Q: Which surface of the target does the binder cover?

A: The target is a bacterial PrcB C-terminal domain-containing protein. The starting binder lies along an arginine-rich stretch, reaches over neighbouring loops with hydrophobic side chains, and touches the N-terminal segment. All structures and effects here are computed, and none is confirmed by experiment.

Q: The target's sequence is: MKWGLWLAGGLLLLILAGCRDIRVRTYAQGFSFVPATGPQITVIRSAGEMERLGIDLRGIDYRHVFAVVLLMGPHDVEGFHQVIVSIKANDTRVRVVAFEQPSDKPGVDRPNRSYTVWVIPNLVYRPGAQVQAVTPDGAPFASTTLP

The starting binder's is: SDFLDSVDKDEVLAKIAEVAKRLAKRQGVEATDSDIQIVAAEGNRLEIEAGDATLEVFIEDDYIEIRSSDGDVYRITKDGDVIEVN

Modelled complex:
């Protein structure tokens, strides 16, 4: 069976599925030491883009996936970690509810931002979708648009 | 380039839904198009519910693989052909 005009029922399914939130599992967390002035949420579609954020991740095949990265801070001391309350993704938006907590242990004096990475198949990607990070109180603190 | 760049994503998702209904029926689950939902994503993997059935979809370089919980495996090729792997 070829890729053809067999779409009517499937198109309705995709609209409904695209409007419903998809659970997205955390791929990685860590710290970036690239100088920055504030928090950031961004879409990464190549290893070079990830590396420029100061995030050393291997094995992501960007031919089939993209990444969403939330960076928080900066802080003068290592050890602030992200608490992800929720992430909801569909074809119109990715919305992250998050905050940071300091570590109970003394940290190294090194300017940094915390990060979380999510990896999502391109198949569910729609250009123009909104990507937003908010505090648990609902206050937005970082945003971008899927390109 | 990625064959998904050369094919309408809506057509790919509709084909995945058709295969998902076929696999659910093999498990005794009757599912309509509105019962097919993407519920999770992790890397190149999607989790799909088809009524009460759960299926995994893996997006690979040359094919899309769809697996049932019972171990049935189908692949959708670059040409749009559906083959049973098992």
């Amino acid at each position: 069976m070829k890729w053809g005009l067999w779409l009517a029922g499937g198109l309705l399914l995709l609209i409904l599925a695209g409007c419903r939130d998809i659970r997205v599992r955390t791929y990685a967390q860590g710290f970036s030491f690239v100088p920055a002035t504030g928090p950031q949420i961004t879409v990464i579609r190549s290893a070079g883009e990830m590396e420029r954020l100061g995030i050393d991740l291997r094995g992501i095949d960007y031919r089939h996936v993209f990444a969403v990265v939330l960076l928080m801070g900066p802080h003068d001391v290592e050890g602030f970690h992200q608490v992800i309350v929720s992430i909801k993704a569909n074809d119109t938006r990715v919305r992250v509810v998050a905050f940071e907590q300091p570590s109970d242990k003394p940290g190294v004096d090194r300017p940094n931002r915390s990060y979380t990475v999510w990896v999502i198949p391109n198949l569910v990607y729609r250009p123009g979708a909104q990507v937003q990070a908010v505090t648990p109180d609902g206050a937005p603190f970082a945003s971008t648009t899927l390109p | 380039s990625d064959f998904l760049d050369s094919v309408d994503k809506d057509e790919v998702l509709a084909k995945i839904a058709e295969v998902a209904k076929r696999l659910a029926k093999r498990q005794g689950v009757e599912a309509t198009d509105s019962d097919i939902q993407i519920v999770a994503a992790e890397g190149n993997r999607l989790e799909i519910e088809a009524g009460d059935a759960t299926l995994e979809v893996f997006i690979e370089d040359d094919y899309i693989e769809i697996r049932s919980s019972d171990g049935d495996v189908y692949r959708i090729t670059k040409d749009g052909d559906v083959i049973e792997v098992n």

Each mutant is compared with its parent, the best design so far. After Phe3→Leu in the binder's opening loop and Ala17→Glu in its first helix, is it predicted to bind more or less avidly?

A: Far less avidly, it seems. Phe3 rests against target Trp3 in the parent, while Ala17 has no steady partner. The mutant cannot be placed reliably, and neither replacement can be singled out. Both are dropped.

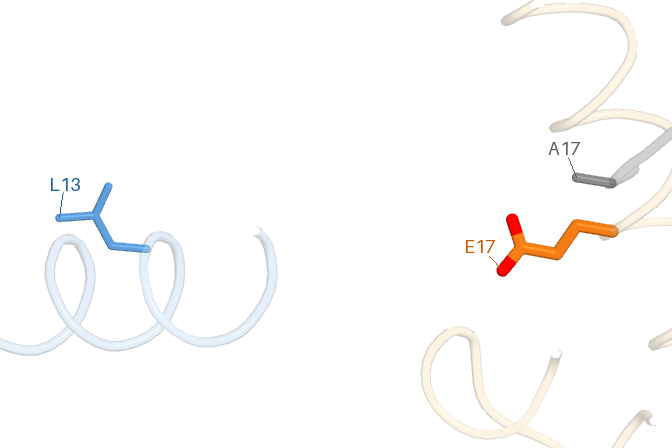
Ala17→Glu near target Leu13, with the old side chain gray, the new one orange and target residues blue. In every panel, a dashed line is a polar contact in that particular model; some don't hold up in repeat predictions, and the text doesn't count them.

Q: Tell me whether Val39→Trp, in the first strand, leaves predicted binding better or worse.

A: Neither; it looks about equal. Val39 makes a backbone hydrogen bond with target Arg23. Tryptophan instead leans against Arg23 and Arg25 in a different pose, perhaps trading one kind of contact for another. Valine stays.

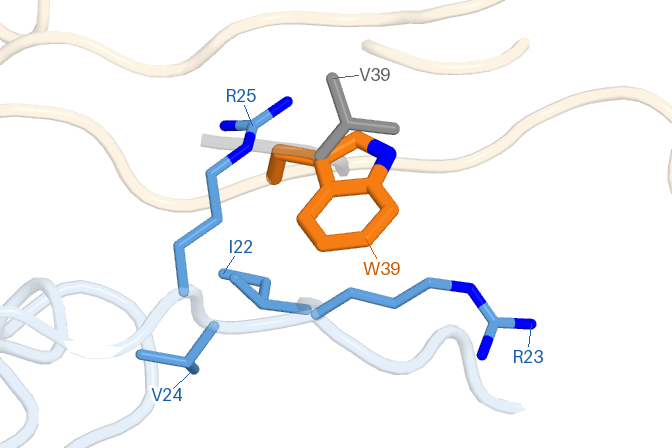
Val39→Trp by target Arg23 and Arg25, with the parent superimposed on the new pose.

Q: What consequence does Asp2→Ser, in the opening loop, have for modelled binding?

A: It becomes stronger. Aspartate touches and hydrogen-bonds to target His64; serine keeps the hydrogen bond and nestles against target Arg63. Binder Glu60 and Asp79 gain backbone hydrogen bonds to target His64 and Lys2, so the benefit may be partly indirect. This mutant becomes the parent.

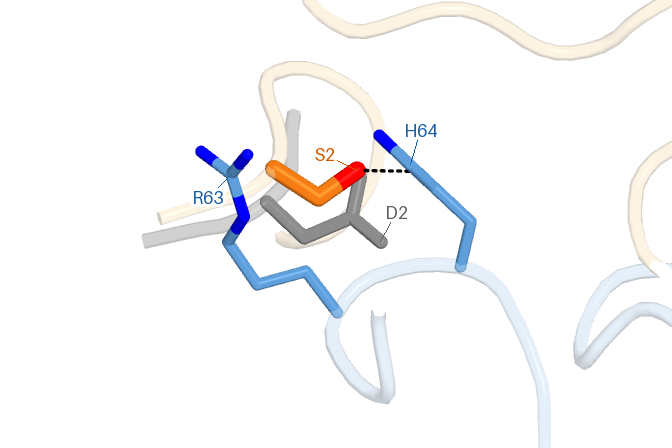
Asp2→Ser beside target Arg63 and His64.

Q: I'd welcome your opinion on whether Ala41→Ile, in the first strand, pushes predicted affinity up or down.

A: Sharply down. Ala41 forms backbone hydrogen bonds with target Arg23 and Arg25, and with isoleucine no credible complex emerges. This parent may not accommodate the extra bulk, so it keeps alanine.

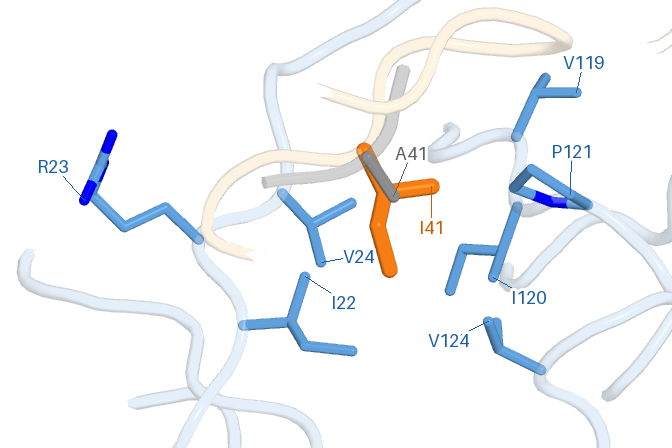
Ala41→Ile on the parent's pose, near target Ile22, Val24 and Ile120.

Q: Estimate whether Ser34→Glu in a loop, with Ile59→Thr in the third strand, improves, impairs or maintains binding.

A: The prediction is that it improves. Neither residue at position 34 steadily touches the target. Ile59 contacts target His64, Pro121 and Leu123, whereas the smaller threonine keeps only His64. Binder Leu4 and Leu46 now reach Leu123, possibly using the freed space, though credit cannot be divided between the replacements. Both carry forward.

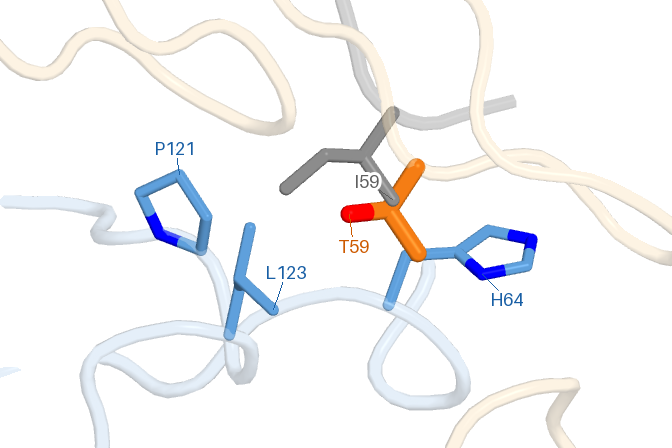
Ile59→Thr near target His64, Pro121 and Leu123.

Q: After Leu4→Ile, in the opening loop, is the binder expected to bind more or less avidly?

A: More avidly, it seems. Both side chains lie against target Asn122 and Leu123. The pose shifts, and binder Asp61 gains a backbone hydrogen bond to target His64 while some packing is lost, so the contacts offer no clear explanation. Ile4 enters the parent.

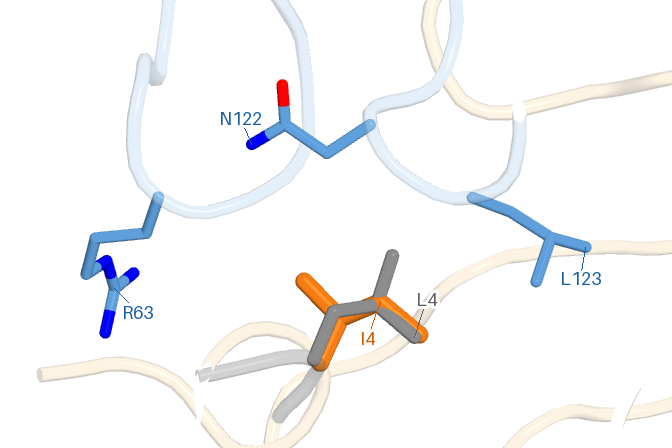
Leu4→Ile by target Arg63, Asn122 and Leu123.

Q: Tell me whether Ala14→Met in the first helix, with Thr59→Ile, leaves predicted binding better or worse.

A: Much worse. Ala14 has no steady partner in this parent, while methionine reaches target Leu12. Ile59 regains target Pro121 and Leu123, but the pose moves and binder Ile4 loses Leu123. The two isoleucines may compete for that patch, although methionine could also be responsible. Neither replacement is kept.

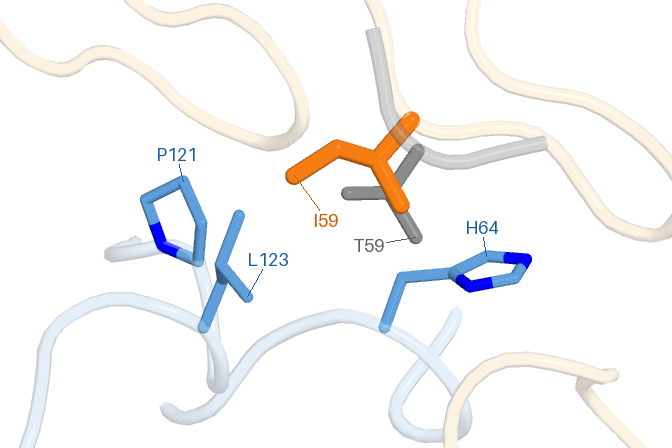
Thr59→Ile near target His64, Pro121 and Leu123.

Q: What consequence does Glu11→Asp, in the same helix, have for modelled binding?

A: It becomes weaker. Neither side chain steadily contacts the target, but the pose shifts and binder Asp61 loses its backbone hydrogen bond to target His64. Aspartate suits helices less well than glutamate, which might explain an indirect effect. Glu11 remains.

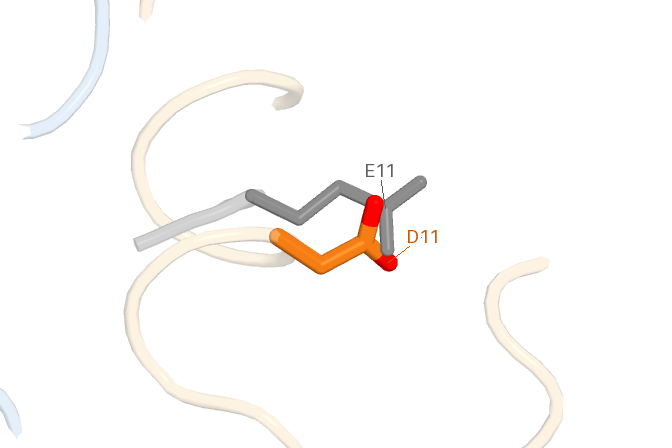
Glu11→Asp, with no target residue close enough to be drawn.

Q: Does Ile4→Leu together with Ala41→Ile push predicted affinity up or down?

A: Up. Leu4 still touches target Asn122 and Leu123. Ile41 preserves the backbone bonds to target Arg23 and Arg25 and adds hydrophobic contact with Ile22, Val24 and Ile120. This mutant also outranks the earlier parent that differs only in having Ala41, which points to Ile41 as the source of the gain. The unfavorable Ala41→Ile mutant lacked Glu34 and Thr59, so context evidently matters. Both replacements carry forward.

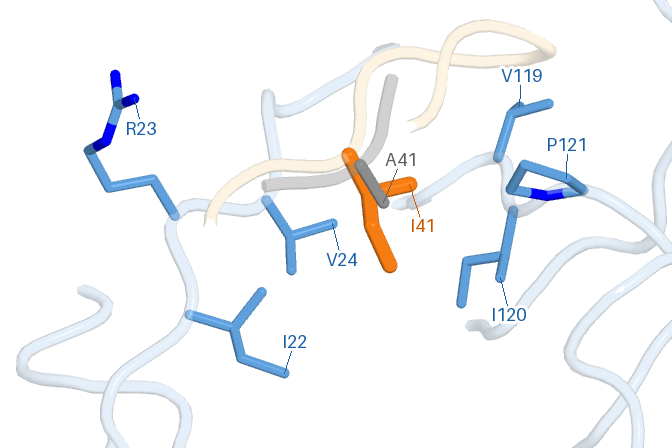
Ala41→Ile among target Ile22, Val24 and Ile120.

Q: Estimate whether Gln37→Glu, in the first strand, improves, impairs or maintains binding.

A: It likely maintains it, by the prediction. Glutamine lies along target Arg20 and hydrogen-bonds to it; glutamate lies there too and forms a salt bridge. An exposed charge pair may be worth little more than the bond it displaces. The parent keeps Gln37.

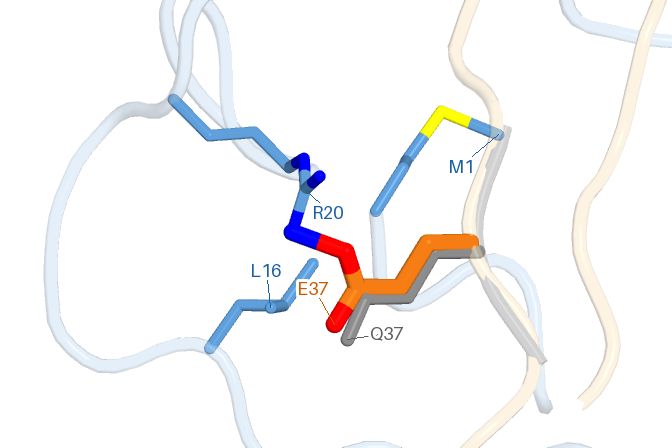
Gln37→Glu by target Arg20, with the parent superimposed on the new pose.

Q: After Ser2→Asp and Thr59→Ile, is the binder predicted to bind more or less avidly?

A: Far less avidly. In the parent, Ser2 only grazes target Arg63, and Thr59 only brushes His64 and Leu123. The mutant has no dependable binding geometry. Both models combining Ile41 with Ile59 fare badly, which suggests crowding, but Asp2 may contribute here. The parent stands.

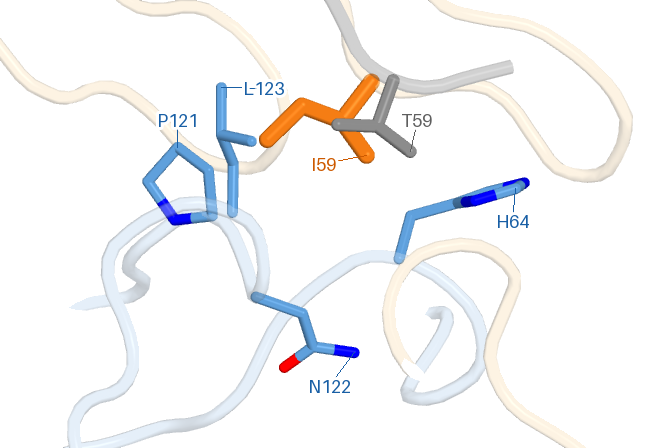
Thr59→Ile on the parent's pose, near target His64, Pro121 and Leu123.

Q: Tell me whether Val39→Tyr leaves predicted binding better or worse.

A: Much worse. Tyrosine touches target Arg23, but the backbone hydrogen bond to it disappears. As the pose shifts, binder Gln37, Ala40 and Ile41 lose packing with target Arg20, Arg23 and Ile22. Tryptophan also loses that bond, with no net cost in the starting design; perhaps this parent depends more on the strand's exact position. Val39 is retained.

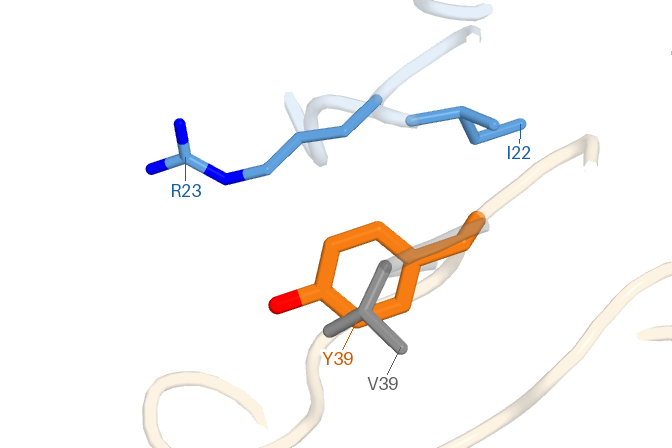
Val39→Tyr by target Ile22 and Arg23, with the parent superimposed on the new pose.

Q: What consequence does Asp61→Ser, in the loop after the third strand, have for modelled binding?

A: It becomes far weaker. Asp61 forms a salt bridge with target Arg63 and a hydrogen bond with His64. Serine is shorter and uncharged, so it cannot supply that bridge, which may be why no convincing complex appears. Aspartate stays.

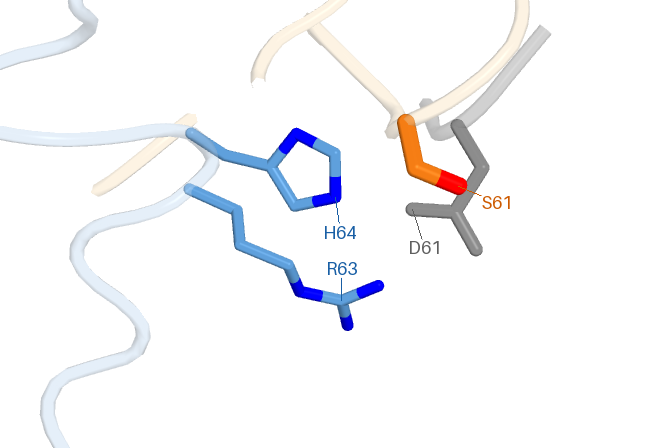
Asp61→Ser on the parent's pose, beside target Arg63 and His64.

Q: In your opinion, does Lys9→Glu, in the first helix, push predicted affinity up or down?

A: Steeply down. Lys9 hydrogen-bonds to the backbone of target Asn122 and Tyr125, and the mutant finds no trustworthy placement. Lysine's amino group donates hydrogen bonds to carbonyl oxygens, whereas glutamate would presumably repel them. Lys9 remains.

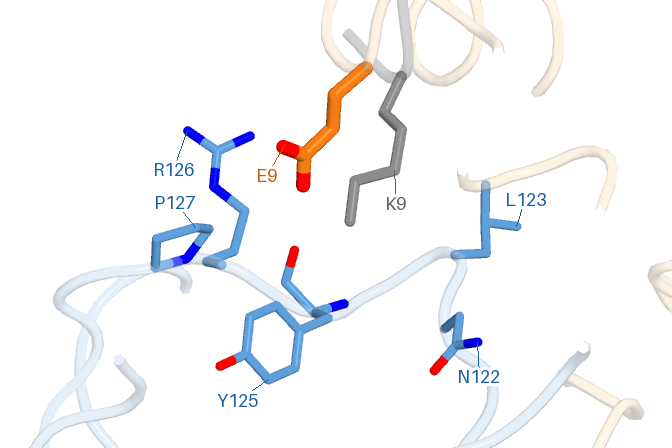
Lys9→Glu on the parent's pose, near target Asn122, Tyr125 and Arg126.

Q: Estimate whether Asp10→Trp in that helix, with Gln37→Glu, improves, impairs or maintains binding.

A: It is predicted to impair it greatly. The parent pairs Asp10 with target Arg126 in a salt bridge, and Gln37 with Arg20; the mutant cannot be positioned with confidence. Since Gln37→Glu alone is neutral in this parent, the likely cause is swapping the Asp10 charge for a bulky ring. Both are dropped.

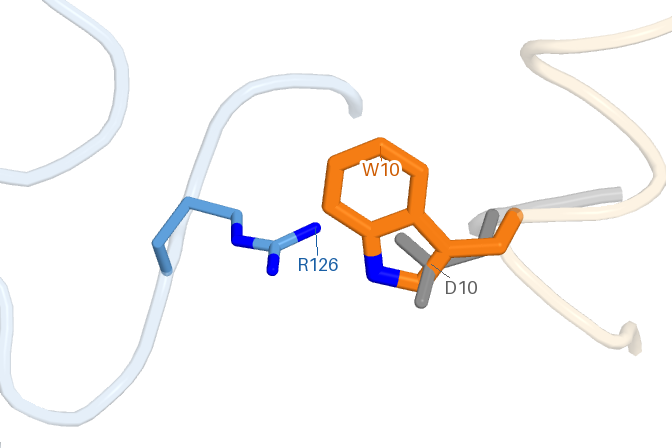
Asp10→Trp on the parent's pose, beside target Arg126.

Q: After Asp61→Glu, is the binder expected to bind more or less avidly?

A: Far less avidly, it seems. Aspartate's links to target Arg63 and His64 give way to an unreliable model, even though the charge is preserved. Together with the serine mutant, this suggests that the site needs both negative charge and the right reach. Asp61 is kept.

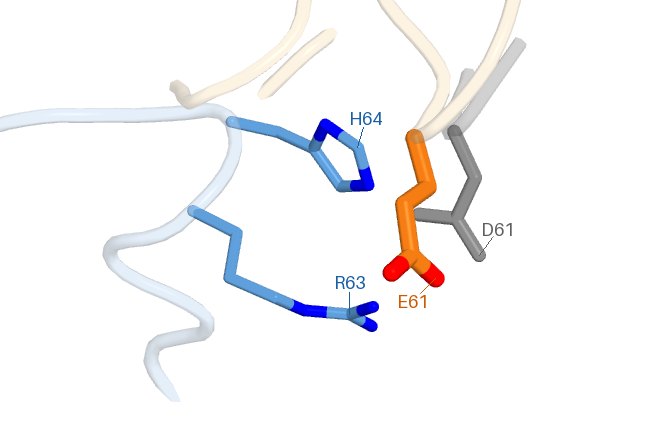
Asp61→Glu on the parent's pose, beside target Arg63 and His64.

Q: Which design is best overall?

A: The one carrying Asp2→Ser, Ser34→Glu, Ala41→Ile and Ile59→Thr, with leucine back at position 4. It has a confidently modelled interface and is predicted to bind far better than the start. Its sequence is: SSFLDSVDKDEVLAKIAEVAKRLAKRQGVEATDEDIQIVAIEGNRLEIEAGDATLEVFTEDDYIEIRSSDGDVYRITKDGDVIEVN

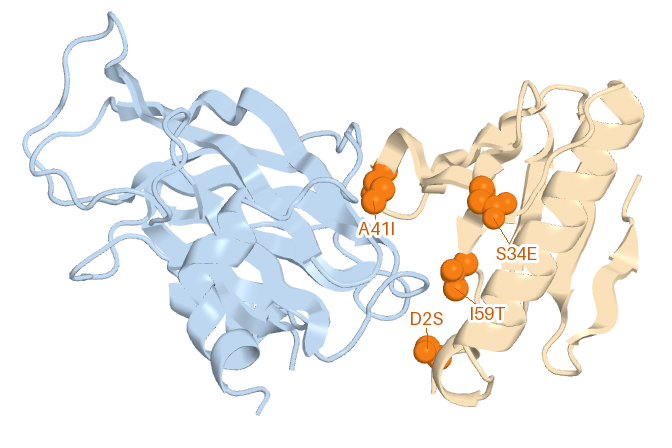
The final complex, with the target pale blue, the binder pale orange and side chains that differ from the start as orange spheres.

Q: What does this target want from a binder?

A: The predictions favor a strand that pairs its backbone with target Arg23 and Arg25 through binder Val39 and Ile41, followed by Gly43 bonding to target Val119. Hydrophobic side chains fill in alongside: binder Ile41 against Ile22, Val24 and Ile120, Leu46 against Val24's neighbour in space Val124, and Leu4 and Leu13 against Leu123. Ile41 is favored only in the company of Glu34 and the compact Thr59.

Around this core, binder acids meet target arginines: Asp10 with Arg126, Asp61 with Arg63, and the untested Glu42 and Glu47 with Arg25 and Arg23. Position 9 wants a donor such as lysine for the target's backbone, while position 37 accepts glutamine or glutamate opposite Arg20.

The models argue against an acid at 9, tryptophan at 10, either serine or glutamate at 61, and isoleucine at both 41 and 59. Aromatic rings at 39 bring no predicted gain and can dislodge the strand.